# Reshaping a minibinder for a DUF1737 protein

The target was a DUF1737 domain-containing protein from Microbacterium.

Target sequence: MPSSTVGFDDAKAANLEYKAAVADVQKHIFDGDWRVGEYGDVPDQCEGGYQFFLRRKLPEGFSFDGQGPQRMEQLRTWMSENGWQVEPAPTYGAGIDNIVIVAGKPDEKVSRLDVDLIPGVAAEGTVDVLELRATSTCEPGDAAALLEQLRGPLTAVPDDSGIPDLESPGATPLFERFDEG

Starting minibinder: MAKLTREEIKEIAKEALEEAKKELKEKGLKYIRVRVQFYDDGKVEELSILLNKDGSYNEKTLERKIRRLR

Here is the predicted structure of the unmutated complex.
Amino acid sequence: MPSSTVGFDDAKAANLEYKAAVADVQKHIFDGDWRVGEYGDVPDQCEGGYQFFLRRKLPEGFSFDGQGPQRMEQLRTWMSENGWQVEPAPTYGAGIDNIVIVAGKPDEKVSRLDVDLIPGVAAEGTVDVLELRATSTCEPGDAAALLEQLRGPLTAVPDDSGIPDLESPGATPLFERFDEG
Amino acid sequence: MAKLTREEIKEIAKEALEEAKKELKEKGLKYIRVRVQFYDDGKVEELSILLNKDGSYNEKTLERKIRRLR
Repeated sequence: MPSSTVGFDDAKAANLEYKAAVADVQKHIFDGDWRVGEYGDVPDQCEGGYQFFLRRKLPEGFSFDGQGPQRMEQLRTWMSENGWQVEPAPTYGAGIDNIVIVAGKPDEKVSRLDVDLIPGVAAEGTVDVLELRATSTCEPGDAAALLEQLRGPLTAVPDDSGIPDLESPGATPLFERFDEG
Repeated sequence: MAKLTREEIKEIAKEALEEAKKELKEKGLKYIRVRVQFYDDGKVEELSILLNKDGSYNEKTLERKIRRLR
């Protein structure tokens, strides 16, 4: 039986798996550098364990050239055909232009993925804004212990030290033990 | 539509951190990720910061995340 002391490697594998699933979606949208909001290696506490949360935005200057809504419908179809559990499109109140896909792929460690587009309107001088937000499945373990292994004491080392401002979906995600020296 | 300054974002985040201290105590957690949402230049923006049980957080991390939004 695996020992409870092997939790970091399990967490790393889970982290890499959920990011790989998200990366497949990112590649289908734009296979280049995405702006990093929340990197997704810092664990949140959930019932009986930990879970990860990431945010990514398309780079400044990116444009769907007026095709954003059509690209979102194509993406929705592709996700449905590629193992994602896609929810019915959410409805919003008047004046809200967001086009949102909500999906999950728990077999690959993603409990929820939102792909959220605010289409640009050339006549108004606005640009496309697309943000991707993902939450992993809740994995059994000790979130606080894992955080300490990743970051050490919170007040001693910045919790985003070494985290890139940009990352492509083809890059190997960072998930390394805090180096105590 | 007005863009927030770094200092304005910082004040919003500090208010959220103070509010989160109640949740941290009520749930008996060792830490909590404080997710701070706000309007900036007509868009919803978000940053997050870890708040320790003792009320401490990493100010350099907060400054860096604010710079990433600018």

Nothing here was measured in a lab: all structures and binding effects are computational predictions.

## Step 1: R35→L and L50→M

On the binder's first strand, R35 formed a salt bridge with target D44 and leaned on F53. Binder L50, on the second strand, rested against target V42 and L147. Swapping both was predicted to be damaging. The variant could not be placed reliably, so losing the charge pair is only a possible cause.

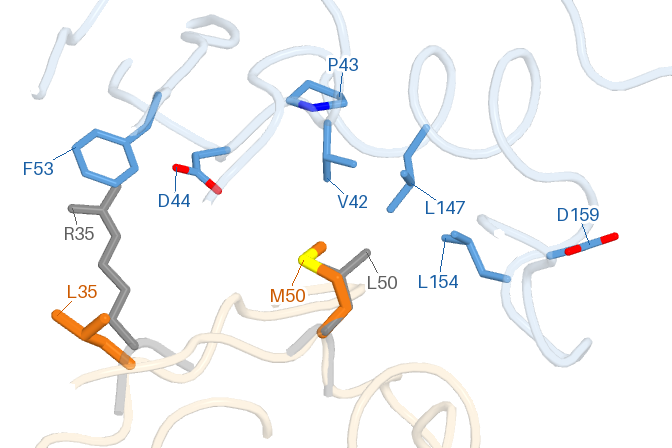
Binder swaps R35→L and L50→M near target V42, D44, F53 and L147, with old side chains gray, new ones orange and target residues blue. Throughout, dashed lines are the polar contacts of just the one model drawn; the description keeps to bonds found in a majority of the models.

## Step 2: L50→I and N58→M

Binder L50 touched target V42 and L147, while the binder's loop residue N58 hydrogen-bonded to the backbone of target V157. The prediction was that these swaps would be damaging. No dependable binding geometry emerged, though isoleucine, which branches nearer the backbone, may fit leucine's spot poorly.

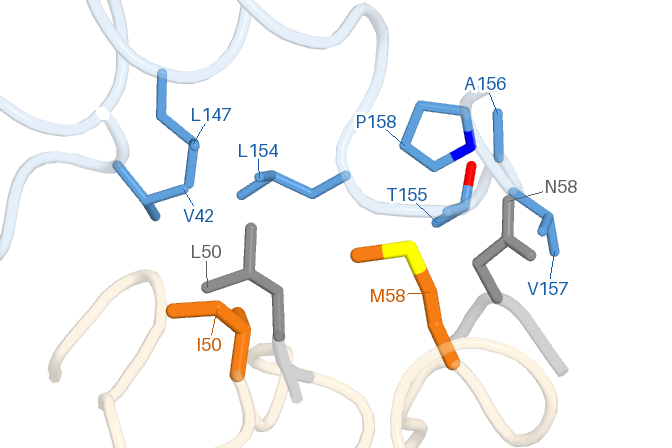
Binder swaps L50→I and N58→M near target V42, L147 and V157.

## Step 3: R33→Y and I49→S

Binder R33, on the first strand, paired with target E38 and D44 and touched F53. Binder I49 had no lasting target contact. This combination was predicted to be severely damaging, and its placement was uncertain. A rigid ring may not fit at position 33, or serine may have weakened the binder's fold.

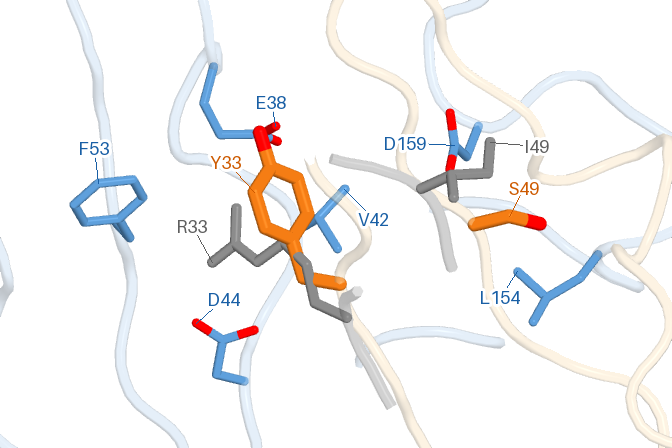
Binder swaps R33→Y and I49→S, laid onto the earlier design's pose, near target E38, D44 and F53.

## Step 4: T61→K and R68→H

On the binder's second helix, T61 hydrogen-bonded to target D160, and R68 formed a salt bridge with target D165. The swaps were predicted to be damaging. Binder K61 lost the hydrogen bond and sat near the target's positive R151, while binder H68 only grazed D165. Either change could have contributed.

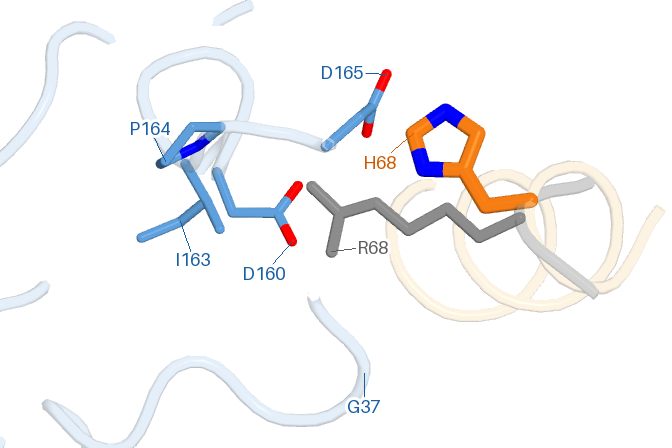
Binder swap R68→H near target I163, P164 and D165.

## Step 5: K43→R and S56→K

Binder K43, on the second strand, brushed target V129, and binder S56, in a loop, brushed target T155. The pair was predicted to be advantageous, and the variant replaced the start as the working design.

Binder R43 settled against target V129, while binder K56 skimmed target V157 and P158. Elsewhere, binder K53 gained contact with target L154. The added packing probably outweighed a new approach between like charges, binder R68 and target R35.

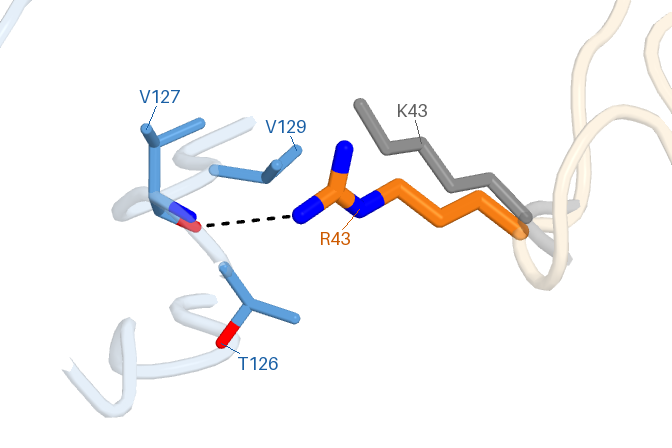
Binder swap K43→R near target T126, V127 and V129.

## Step 6: E46→Y and L50→Y

Along the binder's second strand, E46 lay against target R55, and L50 nestled among target V42, L147, R151 and P158. The tyrosines were predicted to be strongly damaging.

Binder Y46 shifted to target R133, and binder Y50 kept only V42 and P158. Binder N52 also let go of target L154 and A156. The bulkier rings may have pushed the surfaces out of alignment.

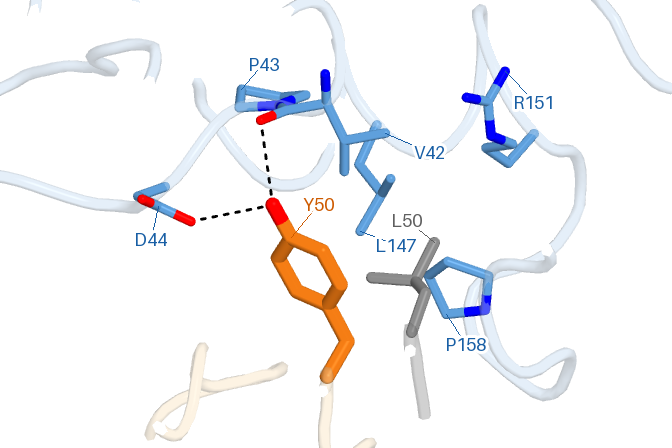
Binder swap L50→Y near target V42, L147, R151 and P158.

## Step 7: K30→R and Y31→Q

In a binder loop, K30 touched target A144 and L154. Its neighbor Y31 covered target A144 and L147 and hydrogen-bonded to the P43 backbone. Replacing them was predicted to be damaging. R30 kept lysine's partners, but Q31 retained only L147, making the loss of tyrosine the likelier cause.

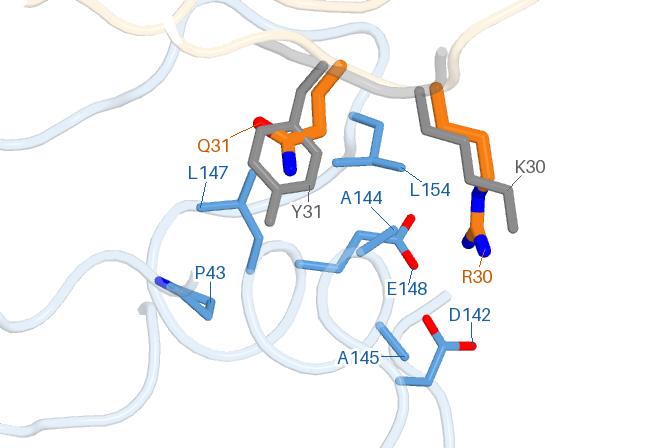
Binder swaps K30→R and Y31→Q near target P43, A144, L147 and L154.

## Step 8: Y31→R and K53→E

Binder Y31 engaged target P43, A144 and L147, and the binder's loop residue K53 touched target L154. These swaps came out as damaging in the prediction. Binder E53 gained a backbone hydrogen bond to target L154, but binder R31 found no stable partner. A flexible, charged side chain probably suits tyrosine's largely nonpolar patch poorly.

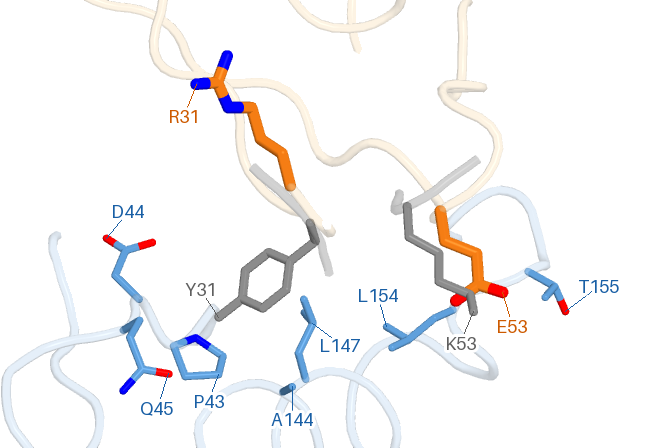
Binder swaps Y31→R and K53→E near target P43, A144, L147 and L154.

## Step 9: R33→L, N58→S and R68→N

Binder R33 formed salt bridges with target E38 and D44 and touched V42 and F53. Binder N58 met target V157 and the P158 backbone. Binder R68 bonded to the backbone of target D165 but lay close to target R35. Together, the swaps were predicted to be advantageous, and all entered the working design.

L33 fitted against target V42, D44 and F53, while S58 made only light contact. N68 hydrogen-bonded through its backbone to target R35 and also bonded to the V36 backbone. Relieving charge repulsion plausibly helped, although no swap was tested alone.

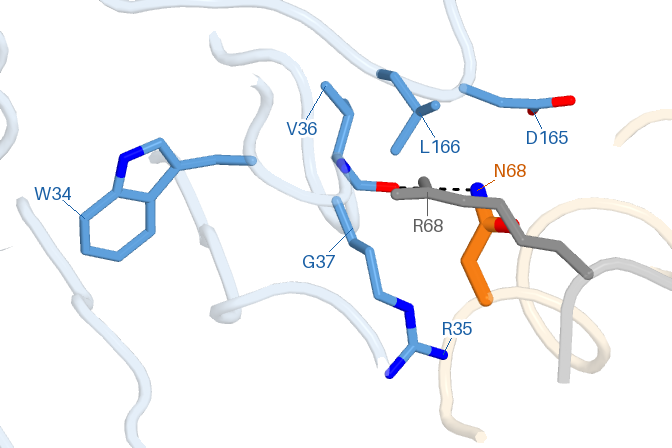
Binder swap R68→N near target R35, V36 and D165.

## Step 10: K30→E, N52→L and N68→R

Binder K30 touched target A144 and L154. The binder's N52 hydrogen-bonded to the backbone of target T155 and A156, and its N68 to target R35 and V36. The predicted effect was severely damaging, with no trustworthy placement to inspect. Leucine's side chain cannot form hydrogen bonds, and arginine may have revived the repulsion with target R35.

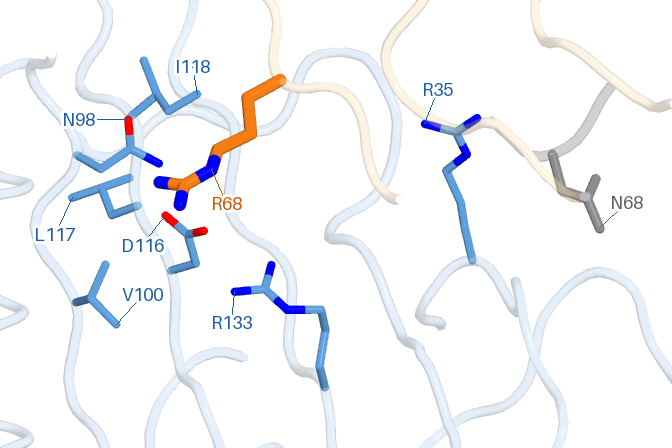
Binder swap N68→R, laid onto the earlier design's pose, near target R35, I118 and R133.

## Step 11: R43→I, L47→K and Y57→T

Binder R43 rested on target I118, while binder L47 and Y57 just reached target E38 and V157, respectively. This set was predicted to be highly damaging. The complex was too uncertain for contacts to explain why. Since L47 and Y57 contributed little to the interface, they may have been supporting the binder's own fold.

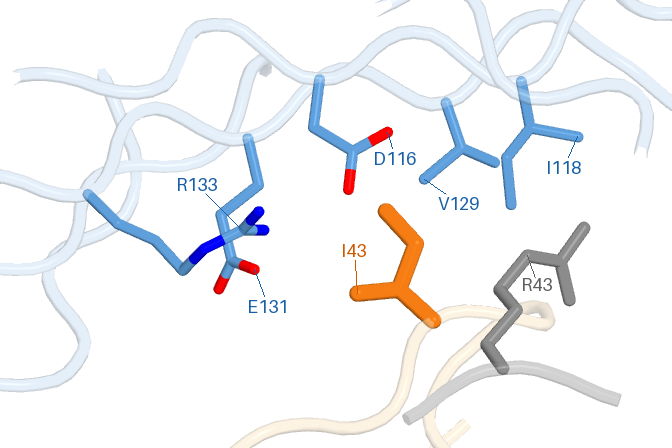
Binder swap R43→I near target I118, V129 and E131.

## Step 12: R67→F and L69→Y

Near the end of the binder's second helix, R67 paired with target D165, and the L69 backbone hydrogen-bonded to target K57. Aromatic rings here were predicted to be very damaging. No clear binding arrangement emerged, but the missing charge and added bulk are both plausible causes.

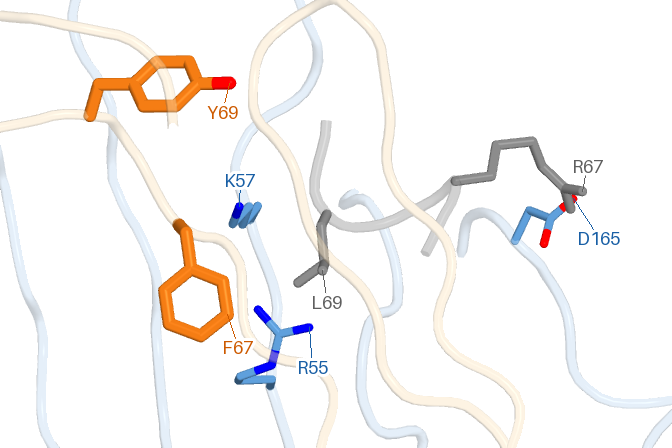
Binder swaps R67→F and L69→Y, laid onto the earlier design's pose, near target R55, K57 and D165.

## Step 13: Y31→M and K53→L

Binder Y31 bonded to the target's P43 backbone and touched Q45, A143, A144 and L147. Binder K53 lay along target L154 and T155. The swaps were predicted to be damaging.

L53 preserved a backbone hydrogen bond with target L154 but lost T155. M31 kept only target A143 and L147, suggesting that nonpolar character alone cannot replace tyrosine's ring and hydroxyl.

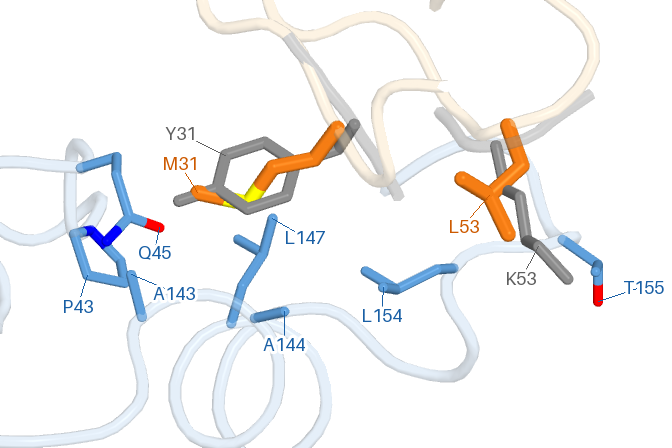
Binder swaps Y31→M and K53→L near target P43, A143, L147 and L154.

## Step 14: V44→I and K65→Q

The binder's strand residue V44 had no persistent target contact, while its helix residue K65 formed a salt bridge with target E38. The pair was predicted to be advantageous and joined the working design.

I44 still lacked a steady partner, but Q65 hydrogen-bonded to target R55 and the G37 backbone. Binder R64 also gained a bond to the target's V36 backbone. An amide both donates and accepts hydrogen bonds, which may suit this site, though isoleucine could have helped internally.

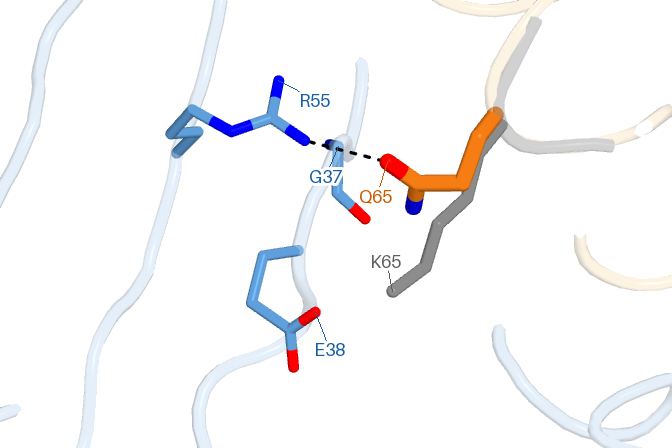
Binder swap K65→Q near target G37, E38 and R55.

## Step 15: L33→V, D54→L and R70→S

Binder L33 touched target V42, the binder's loop residue D54 touched target T155, and its terminal R70 grazed target R35 and E60. These swaps were predicted to be damaging.

V33 traded target V42 for D44, L54 stayed against target T155, and S70 hydrogen-bonded to target K57. Meanwhile, binder E46 stopped packing against target R55, and binder S48 lost its bond to target E38. Those losses along the strand may have outweighed the gains.

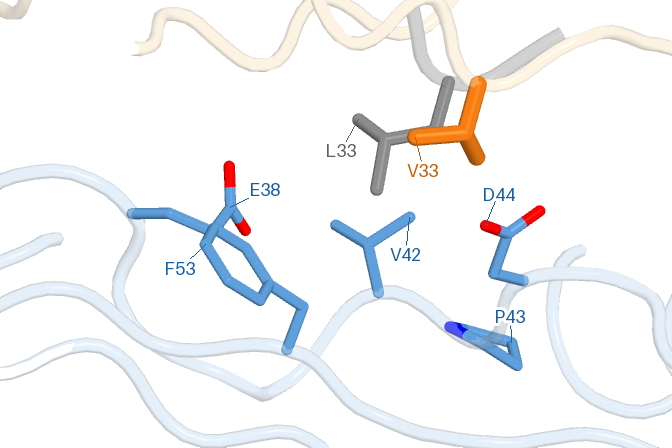
Binder swap L33→V near target V42, D44 and F53.

## The resulting design

The working design from step 14 was the best overall. Its swaps, R33→L, K43→R, V44→I, S56→K, N58→S, K65→Q and R68→N, were together predicted to be strongly advantageous over the start.

Final minibinder: MAKLTREEIKEIAKEALEEAKKELKEKGLKYILVRVQFYDDGRIEELSILLNKDGKYSEKTLERQIRNLR

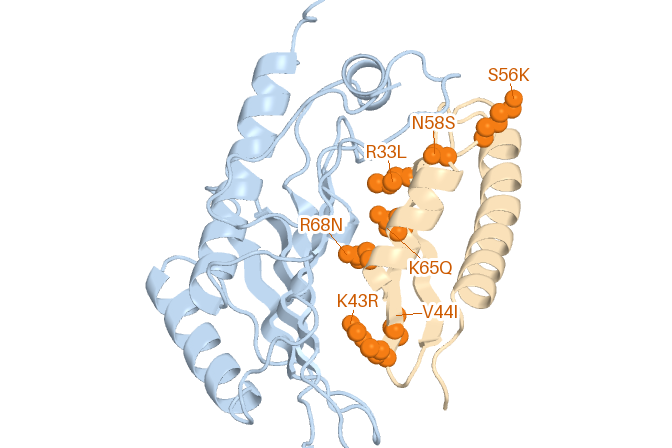
The final complex, with the target pale blue, the binder pale orange and side chains that differ from the start as orange spheres.

## What this target wants from a binder

Because swaps always came in groups, preferences at single positions are inferences. The predictions favored tyrosine at binder position 31, covering target A143, A144 and L147 while bonding to the P43 backbone. They also favored leucine at binder positions 33, against target V42, and 50, against target L147 and P158.

Around target R35 to G37, the predictions favored neutral amides, binder Q65 and N68, over positive side chains. Binder N52 made similar hydrogen bonds to the backbone of target T155 and A156. The best design also kept binder R35 against target F53, R43 against target I118 and V129, S48 bonded to target E38, T61 bonded to target D160, and R67 paired with target D165.

The predictions argued against replacing binder Y31 or L50, and against combinations that put aromatic rings at binder positions 33, 46, 50, 67 or 69. They did not require every salt bridge: those at binder positions 33 and 65 gave way to packing and neutral hydrogen bonds in designs predicted to bind better.